Interviewer: What surface of the target does the binder cover?

Designer: The target is a TonB family protein from Ponticaulis sp., possibly a single domain of it. The binder, a nanobody, covers a strand ending in an acidic tip, a neighbouring helix and a stretch of loop. The structures are models, and every effect on binding comes from a computed interface score rather than an experiment.

Interviewer: The target sequence is: MRFERATGVPVRAPIVEYPHRALTRGIEGDCEVSFSIDAAGRPFGVSASCTDEIFARSSARAVEQTLFAAPVRNGVPVGQGNLVYPIQYRLED

The starting nanobody is: EVQLVESGGGLVQPGGSLRLSCAASGRTSGILLYGWFRQAPGKGRELVASIEADYPVTYYPDSVEGRFTISRDNAKRMVYLQMNSLRAEDTAVYYCAAFVALGATHIKTYWGQGTQVTVSS

This is the structural model for those sequences.
Amino acid sequence: MRFERATGVPVRAPIVEYPHRALTRGIEGDCEVSFSIDAAGRPFGVSASCTDEIFARSSARAVEQTLFAAPVRNGVPVGQGNLVYPIQYRLED
Amino acid sequence: EVQLVESGGGLVQPGGSLRLSCAASGRTSGILLYGWFRQAPGKGRELVASIEADYPVTYYPDSVEGRFTISRDNAKRMVYLQMNSLRAEDTAVYYCAAFVALGATHIKTYWGQGTQVTVSS
């Protein structure tokens, strides 16, 4: 059974910083940041899974500092679990 | 596009000093970080110094810390590497690099042609 994690929808673009040590070492990667949001759209339970650990802190911090759109049920904002946010780190030469 | 041109390399005795310069031209907006790298024969290219484009934040590996100093003059679009207490193992081609944001997590690196530094008694 395939699942069913929804991509979080940020209210504004997350601020993501390419780690400078990854830049100077020529390291690229991919991260999947897992999290939940409360009714105000504030993330919690944030965990990054990355192809290289050098990206984990930057990716988690980007999600932690972002507001996400909270779903509305019967006119009332509610929290949402099982969210992901993908971040790709790419270099071009 | 960014163009980088290094100068200041040469032959120097152990214990001597050199100052390398890197002139940046073209579209220098969006540069996040400048770096100096070196490549000795038969070895990979390695970082020896970096400086953020907009803040006075620098980094040096242990092999050169205390001996090398990176600096920049944004008004003149220049990046410098002051190399003191040079050793034979510092012999390499030195390259200037600029890291430019194309997107939040998509970075393009521009390289100069390199300048030779030879430390020999």

With each chain numbered sequentially, how do they meet?

Designer: The binder's CDR3 runs along the strand, with Thr105, Ile107 and Thr109 making backbone hydrogen bonds to target Arg90 and Glu92. On the target's helix, His20 meets binder Leu33 and Glu52, while Thr24 meets framework Phe37 and Leu47 and CDR3 Phe99. Each variant is compared with its parent, the best design up to that point.

Interviewer: What does Ala104Ile + Lys108Tyr do?

Designer: It is expected to hurt badly, and no reliable binding pose emerges. Both positions are in CDR3. Ala104 only grazes target Val16 and Tyr18, whereas Lys108 forms a salt bridge with Glu92 and a hydrogen bond to the Asp93 backbone. Losing that positive charge may matter, but the substitutions cannot be separated here.

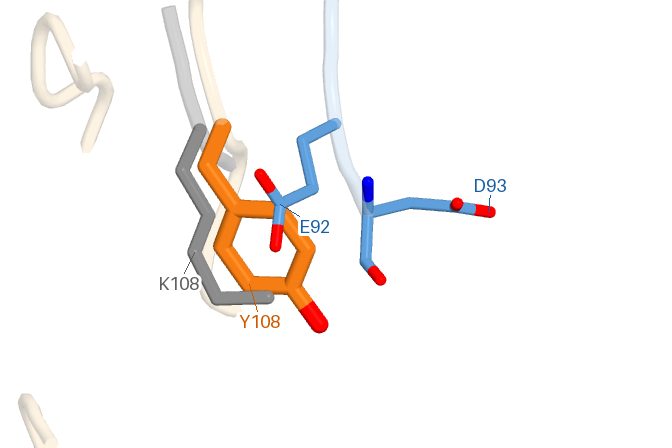
Lys108Tyr, laid onto the parent's pose, beside Glu92 and Asp93, with the old side chain gray, the new one orange and target residues blue. In every panel, a dashed line is a polar contact in that particular model; a bond that most other predictions lack is treated as absent in the text.

Interviewer: And Glu52Ala + Ala104Met?

Designer: This variant is far inferior by the score and has no dependable pose. In CDR2, Glu52 lies against target His20 and hydrogen-bonds to it, which alanine's side chain cannot do. Methionine also adds bulk beside the target's loop. Either could be responsible.

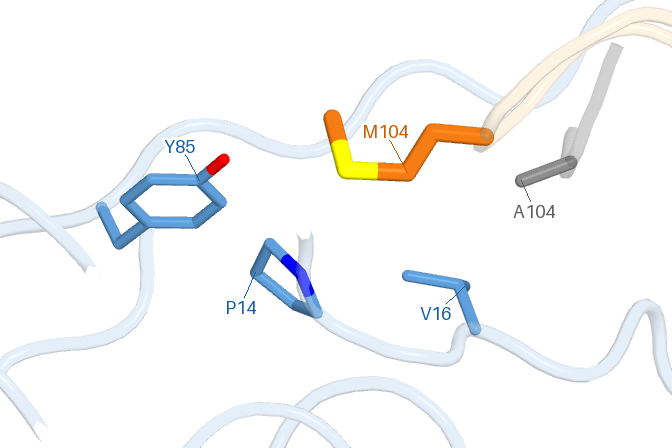
Ala104Met near target Pro14, Val16 and Tyr85.

Interviewer: What about Thr109Gln?

Designer: It is expected to help, and the variant becomes the parent. This CDR3 position keeps its backbone hydrogen bond to target Glu92, and the longer glutamine now touches and hydrogen-bonds to Asp93. That polar reach probably outweighs the loss of binder Phe99's contact with Thr24.

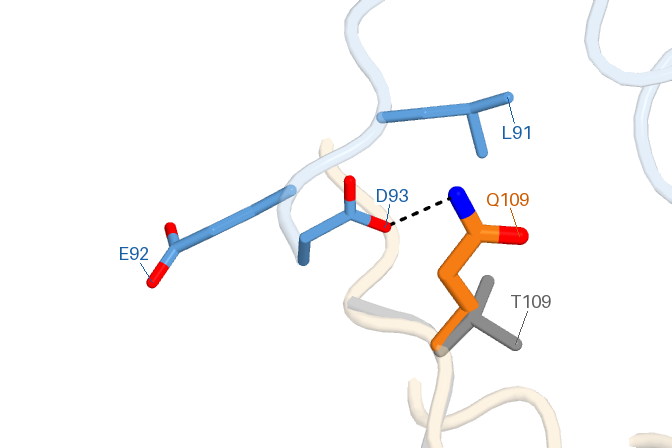
Thr109Gln with target Leu91, Glu92 and Asp93.

Interviewer: How does Glu52Gln fare?

Designer: By the score it is inferior, so Glu52 stays. Glutamine preserves both the packing and the hydrogen bond with target His20, though binder Tyr59 loses a contact with Arg21. The local contacts don't explain the drop, but glutamate's negative charge may suit this histidine better than a neutral amide.

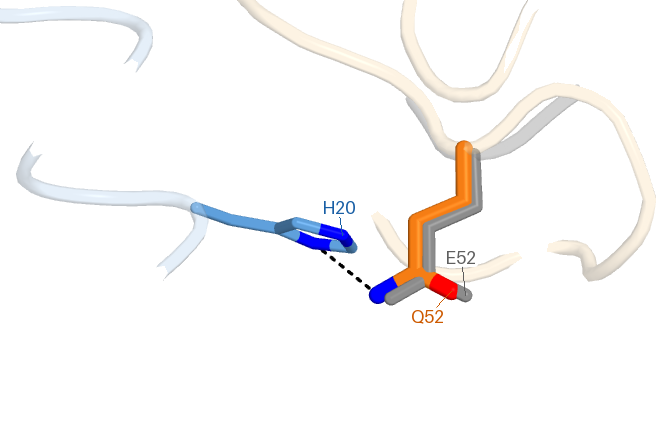
Glu52Gln beside target His20.

Interviewer: Take Leu102Asn + Ile107Met.

Designer: The pair is expected to hurt greatly, with no trustworthy pose. In CDR3, Leu102 merely brushes target Glu92, but Ile107 nestles against Tyr18, Leu23 and Leu91 while its backbone pairs with Arg90 and Glu92. A long, flexible methionine may fit that hydrophobic patch poorly, although the asparagine could contribute too.

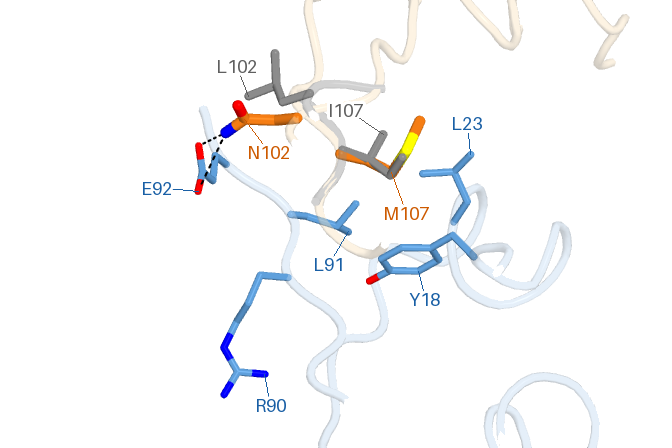
Ile107Met and Leu102Asn with target Tyr18, Leu23, Arg90, Leu91 and Glu92.

Interviewer: What happens with Glu52Leu + Lys108His?

Designer: The score ranks it far inferior, and the model cannot place it with confidence. Leucine has no polar group to offer target His20. Histidine is shorter than lysine and mostly uncharged, so it is a doubtful partner for Glu92. Two polar interactions are at stake together, and their shares are unknown.

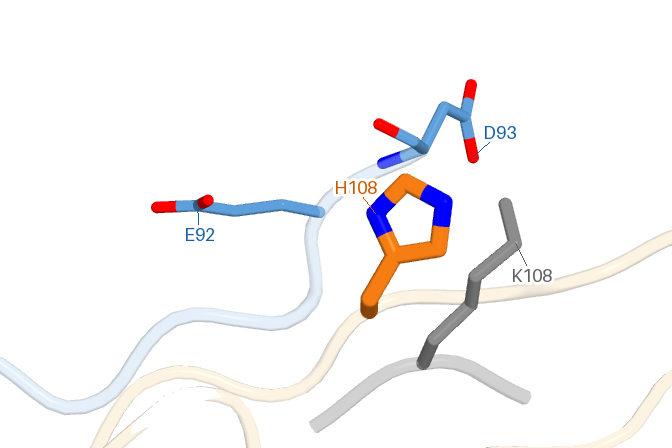
Lys108His next to target Glu92 and Asp93.

Interviewer: And Ser50Asp + Ile107Leu?

Designer: They are expected to hurt severely, leaving the pose uncertain. Ser50, in CDR2, hardly reaches target Thr24, and aspartate brings a charge there with no obvious partner. Leucine matches isoleucine in size but branches farther from the backbone, which may change the fit against Tyr18, Leu23 and Leu91. Neither is isolated.

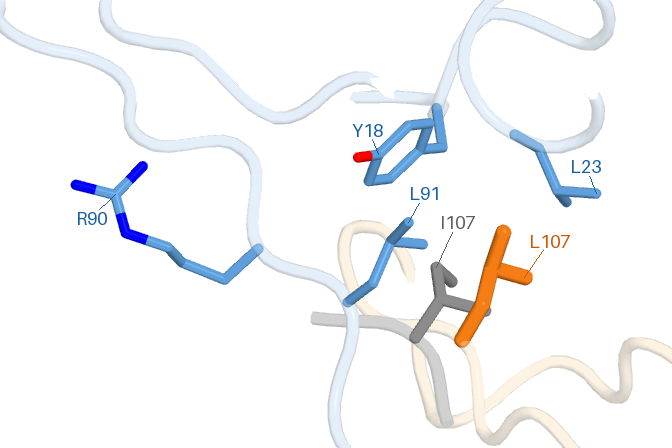
Ile107Leu among target Tyr18, Leu23, Arg90 and Leu91.

Interviewer: How about Ala104Trp + Lys108Tyr?

Designer: It is far inferior by the score, with no settled pose. Tryptophan puts a large ring system where alanine just skims target Val16, and tyrosine again removes the charge facing Glu92. All three variants with a larger hydrophobic residue at 104 fare badly, but each carries a second substitution.

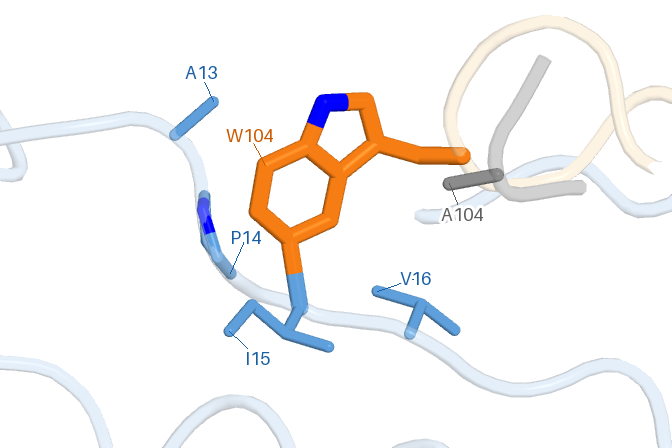
Ala104Trp beside target Ala13, Pro14, Ile15 and Val16.

Interviewer: What does Ser50Gln + Thr105Trp give?

Designer: This is expected to hurt a great deal, and it yields no credible pose. Thr105 rests on target Val16 and Tyr89, hydrogen-bonds to the Gln88 backbone and pairs with the Arg90 backbone. Tryptophan lacks the hydroxyl and may crowd the strand pairing, though the longer side chain near Thr24 could also interfere.

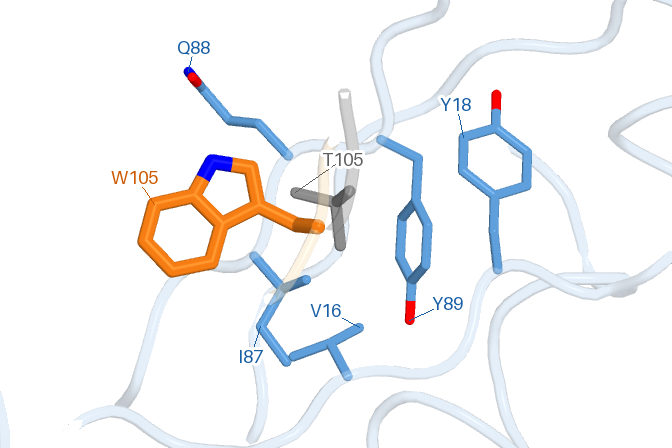
Thr105Trp with target Val16, Tyr18, Ile87, Gln88 and Tyr89.

Interviewer: And Ala104Asp + Ile107Val?

Designer: That variant is superior by the score, and both substitutions carry forward. Valine retains isoleucine's three hydrophobic partners and its backbone hydrogen bonds, while Asp104 only grazes target Val16. Binder Phe99 and Gln109 both gain contact with Leu91. Valine is smaller but still branches next to the backbone, a shape suited to strands, so it may let its neighbours settle closer. Still, the credit belongs to the pair.

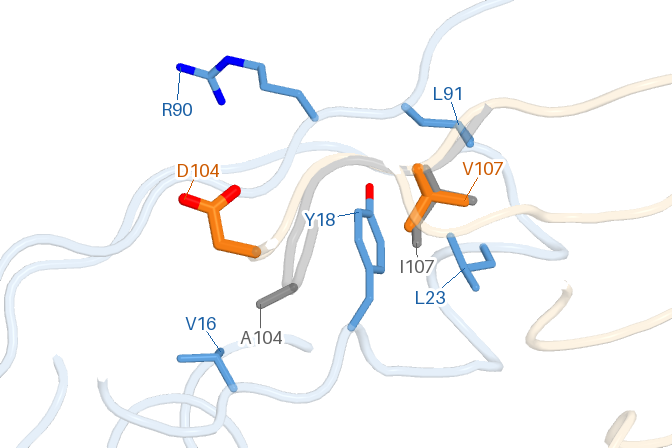
Ile107Val and Ala104Asp with target Val16, Tyr18, Leu23, Arg90 and Leu91.

Interviewer: What about Phe99Tyr?

Designer: It is about level by the score, so the parent keeps phenylalanine. Either ring lies against target Leu23, Thr24 and Leu91, and the hydroxyl adds no hydrogen bond to the target. Binder Gln109 loses its Leu91 contact and its hydrogen bond to Asp93, and Lys108 its packing on Asp93, apparently at little net cost.

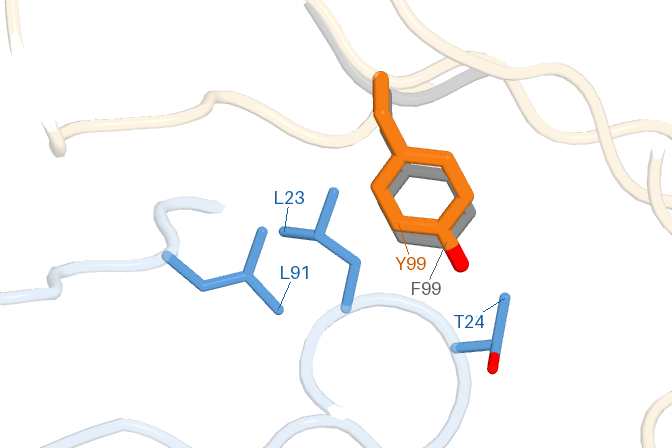
Phe99Tyr against target Leu23, Thr24 and Leu91.

Interviewer: And Phe99Tyr + Val107Leu?

Designer: Together they are expected to hurt sharply, and the pose becomes unreliable. Since tyrosine alone makes little difference, leucine is the likely cause. The patch formed by target Tyr18, Leu23 and Leu91 seems sensitive to shape, accepting valine and isoleucine, which both branch at the first side-chain carbon.

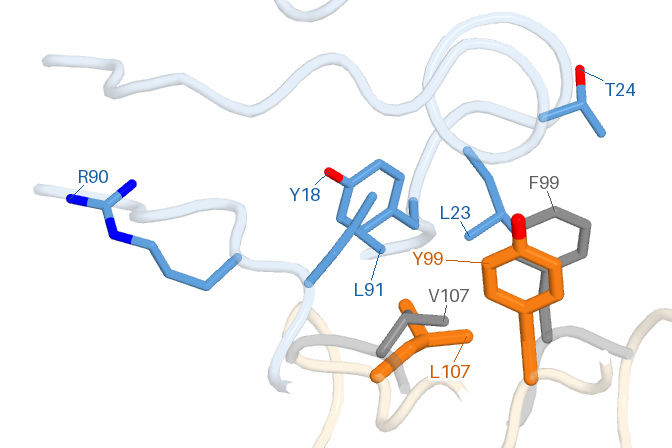
Val107Leu and Phe99Tyr with target Tyr18, Leu23, Thr24, Arg90 and Leu91.

Interviewer: What does Lys108Tyr do by itself?

Designer: It is far inferior by the score, with no convincing pose. In this parent, lysine lies against target Glu92 and Asp93 and hydrogen-bonds to the Asp93 backbone. A flexible, positive side chain probably suits that acidic tip better than a neutral ring. This substitution could also account for both earlier results with Tyr108, leaving Ile104 and Trp104 unjudged.

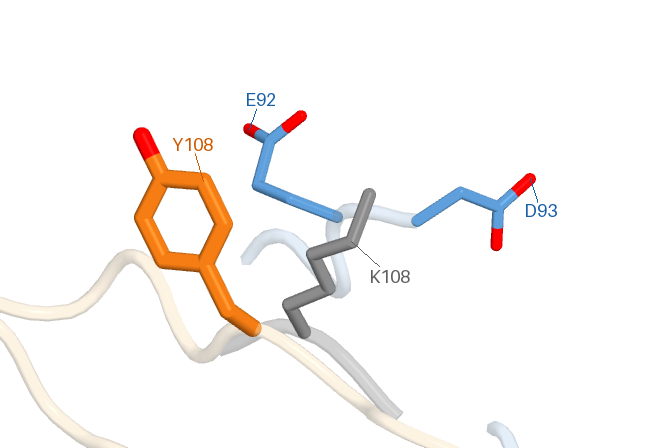
Lys108Tyr beside target Glu92 and Asp93.

Interviewer: How does Glu52His + Leu102Arg compare?

Designer: It is expected to hurt considerably, though the contacts don't show why. His52 still touches and hydrogen-bonds to target His20, and Arg102, like leucine, only brushes Glu92. As with Glu52Gln, losing the negative charge may matter, but the arginine cannot be ruled out.

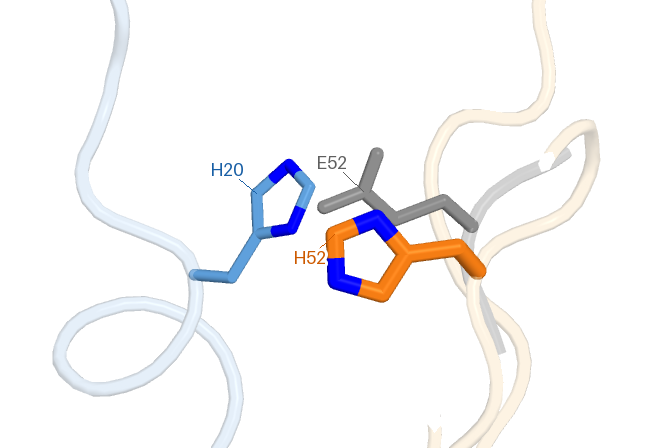
Glu52His facing target His20.

Interviewer: What about His106Arg + Gln109Arg?

Designer: The pair is expected to help and gives the new parent. In CDR3, position 106 trades packing on target Arg90 for a salt bridge with Glu92. Arg109 forms a salt bridge with Asp93 while keeping the Leu91 contact and the backbone bond to Glu92. Binder Asp104 now packs against Val16 and hydrogen-bonds to its backbone, although Lys108 loses its packing on Asp93. Matching the tip's negative charge plausibly explains the gain.

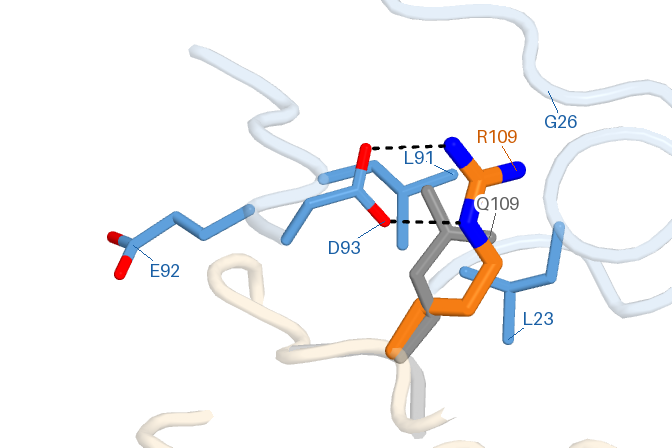
Gln109Arg with target Leu23, Gly26, Leu91, Glu92 and Asp93.

Interviewer: And Arg109Met?

Designer: Methionine is inferior by the score, so arginine stays. It touches target Leu91 and Asp93 and keeps the backbone bond to Glu92, but cannot form the salt bridge. Binder Asp104 also loses its hold on Val16, and Lys108 its hydrogen bond to Asp93. Length alone seems insufficient here, which suggests that arginine's charge contributes.

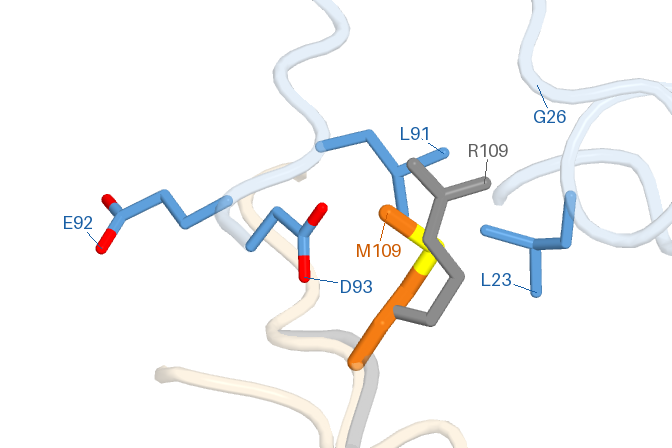
Arg109Met with target Leu23, Gly26, Leu91, Glu92 and Asp93.

Interviewer: Which design comes out best overall?

Designer: The one carrying Ala104Asp + His106Arg + Ile107Val + Thr109Arg relative to the start. It is far superior to that design by the score, and its interface is predicted with confidence.

Its sequence is: EVQLVESGGGLVQPGGSLRLSCAASGRTSGILLYGWFRQAPGKGRELVASIEADYPVTYYPDSVEGRFTISRDNAKRMVYLQMNSLRAEDTAVYYCAAFVALGDTRVKRYWGQGTQVTVSS

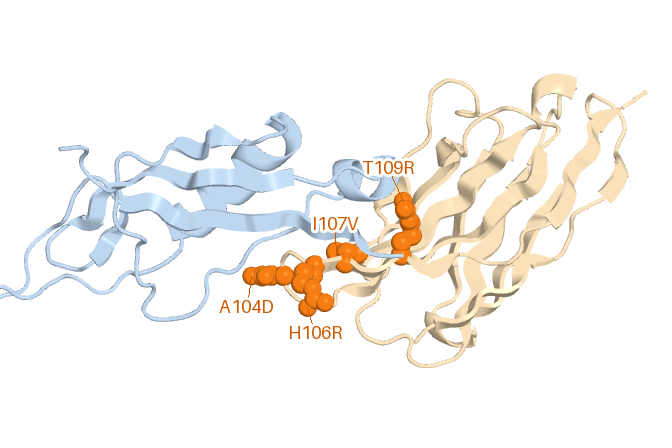
The whole final complex, with the target pale blue, the binder pale orange and side chains that differ from the start as orange spheres.

Interviewer: What does this target want from a binder?

Designer: The predictions favor a CDR3 that pairs its backbone with target Arg90 and Glu92 through binder positions 105, 107 and 109. They favor valine or isoleucine at 107 against Tyr18, Leu23 and Leu91, with an aromatic ring alongside at 99. The acidic tip suits positive side chains: Lys108 and Arg109, joined by Arg106. Near the target's Val16, the best design keeps compact, polar Asp104 and Thr105. On the helix, His20 prefers binder Glu52, while Leu33, Phe37 and Leu47 supply packing.

The predictions argue most directly against tyrosine at 108, methionine at 109, glutamine at 52 and leucine at 107. Bulky residues at 104 or 105 and replacements for Ser50 or Leu102 also appear in poor variants, but only in pairs, so those warnings are less certain.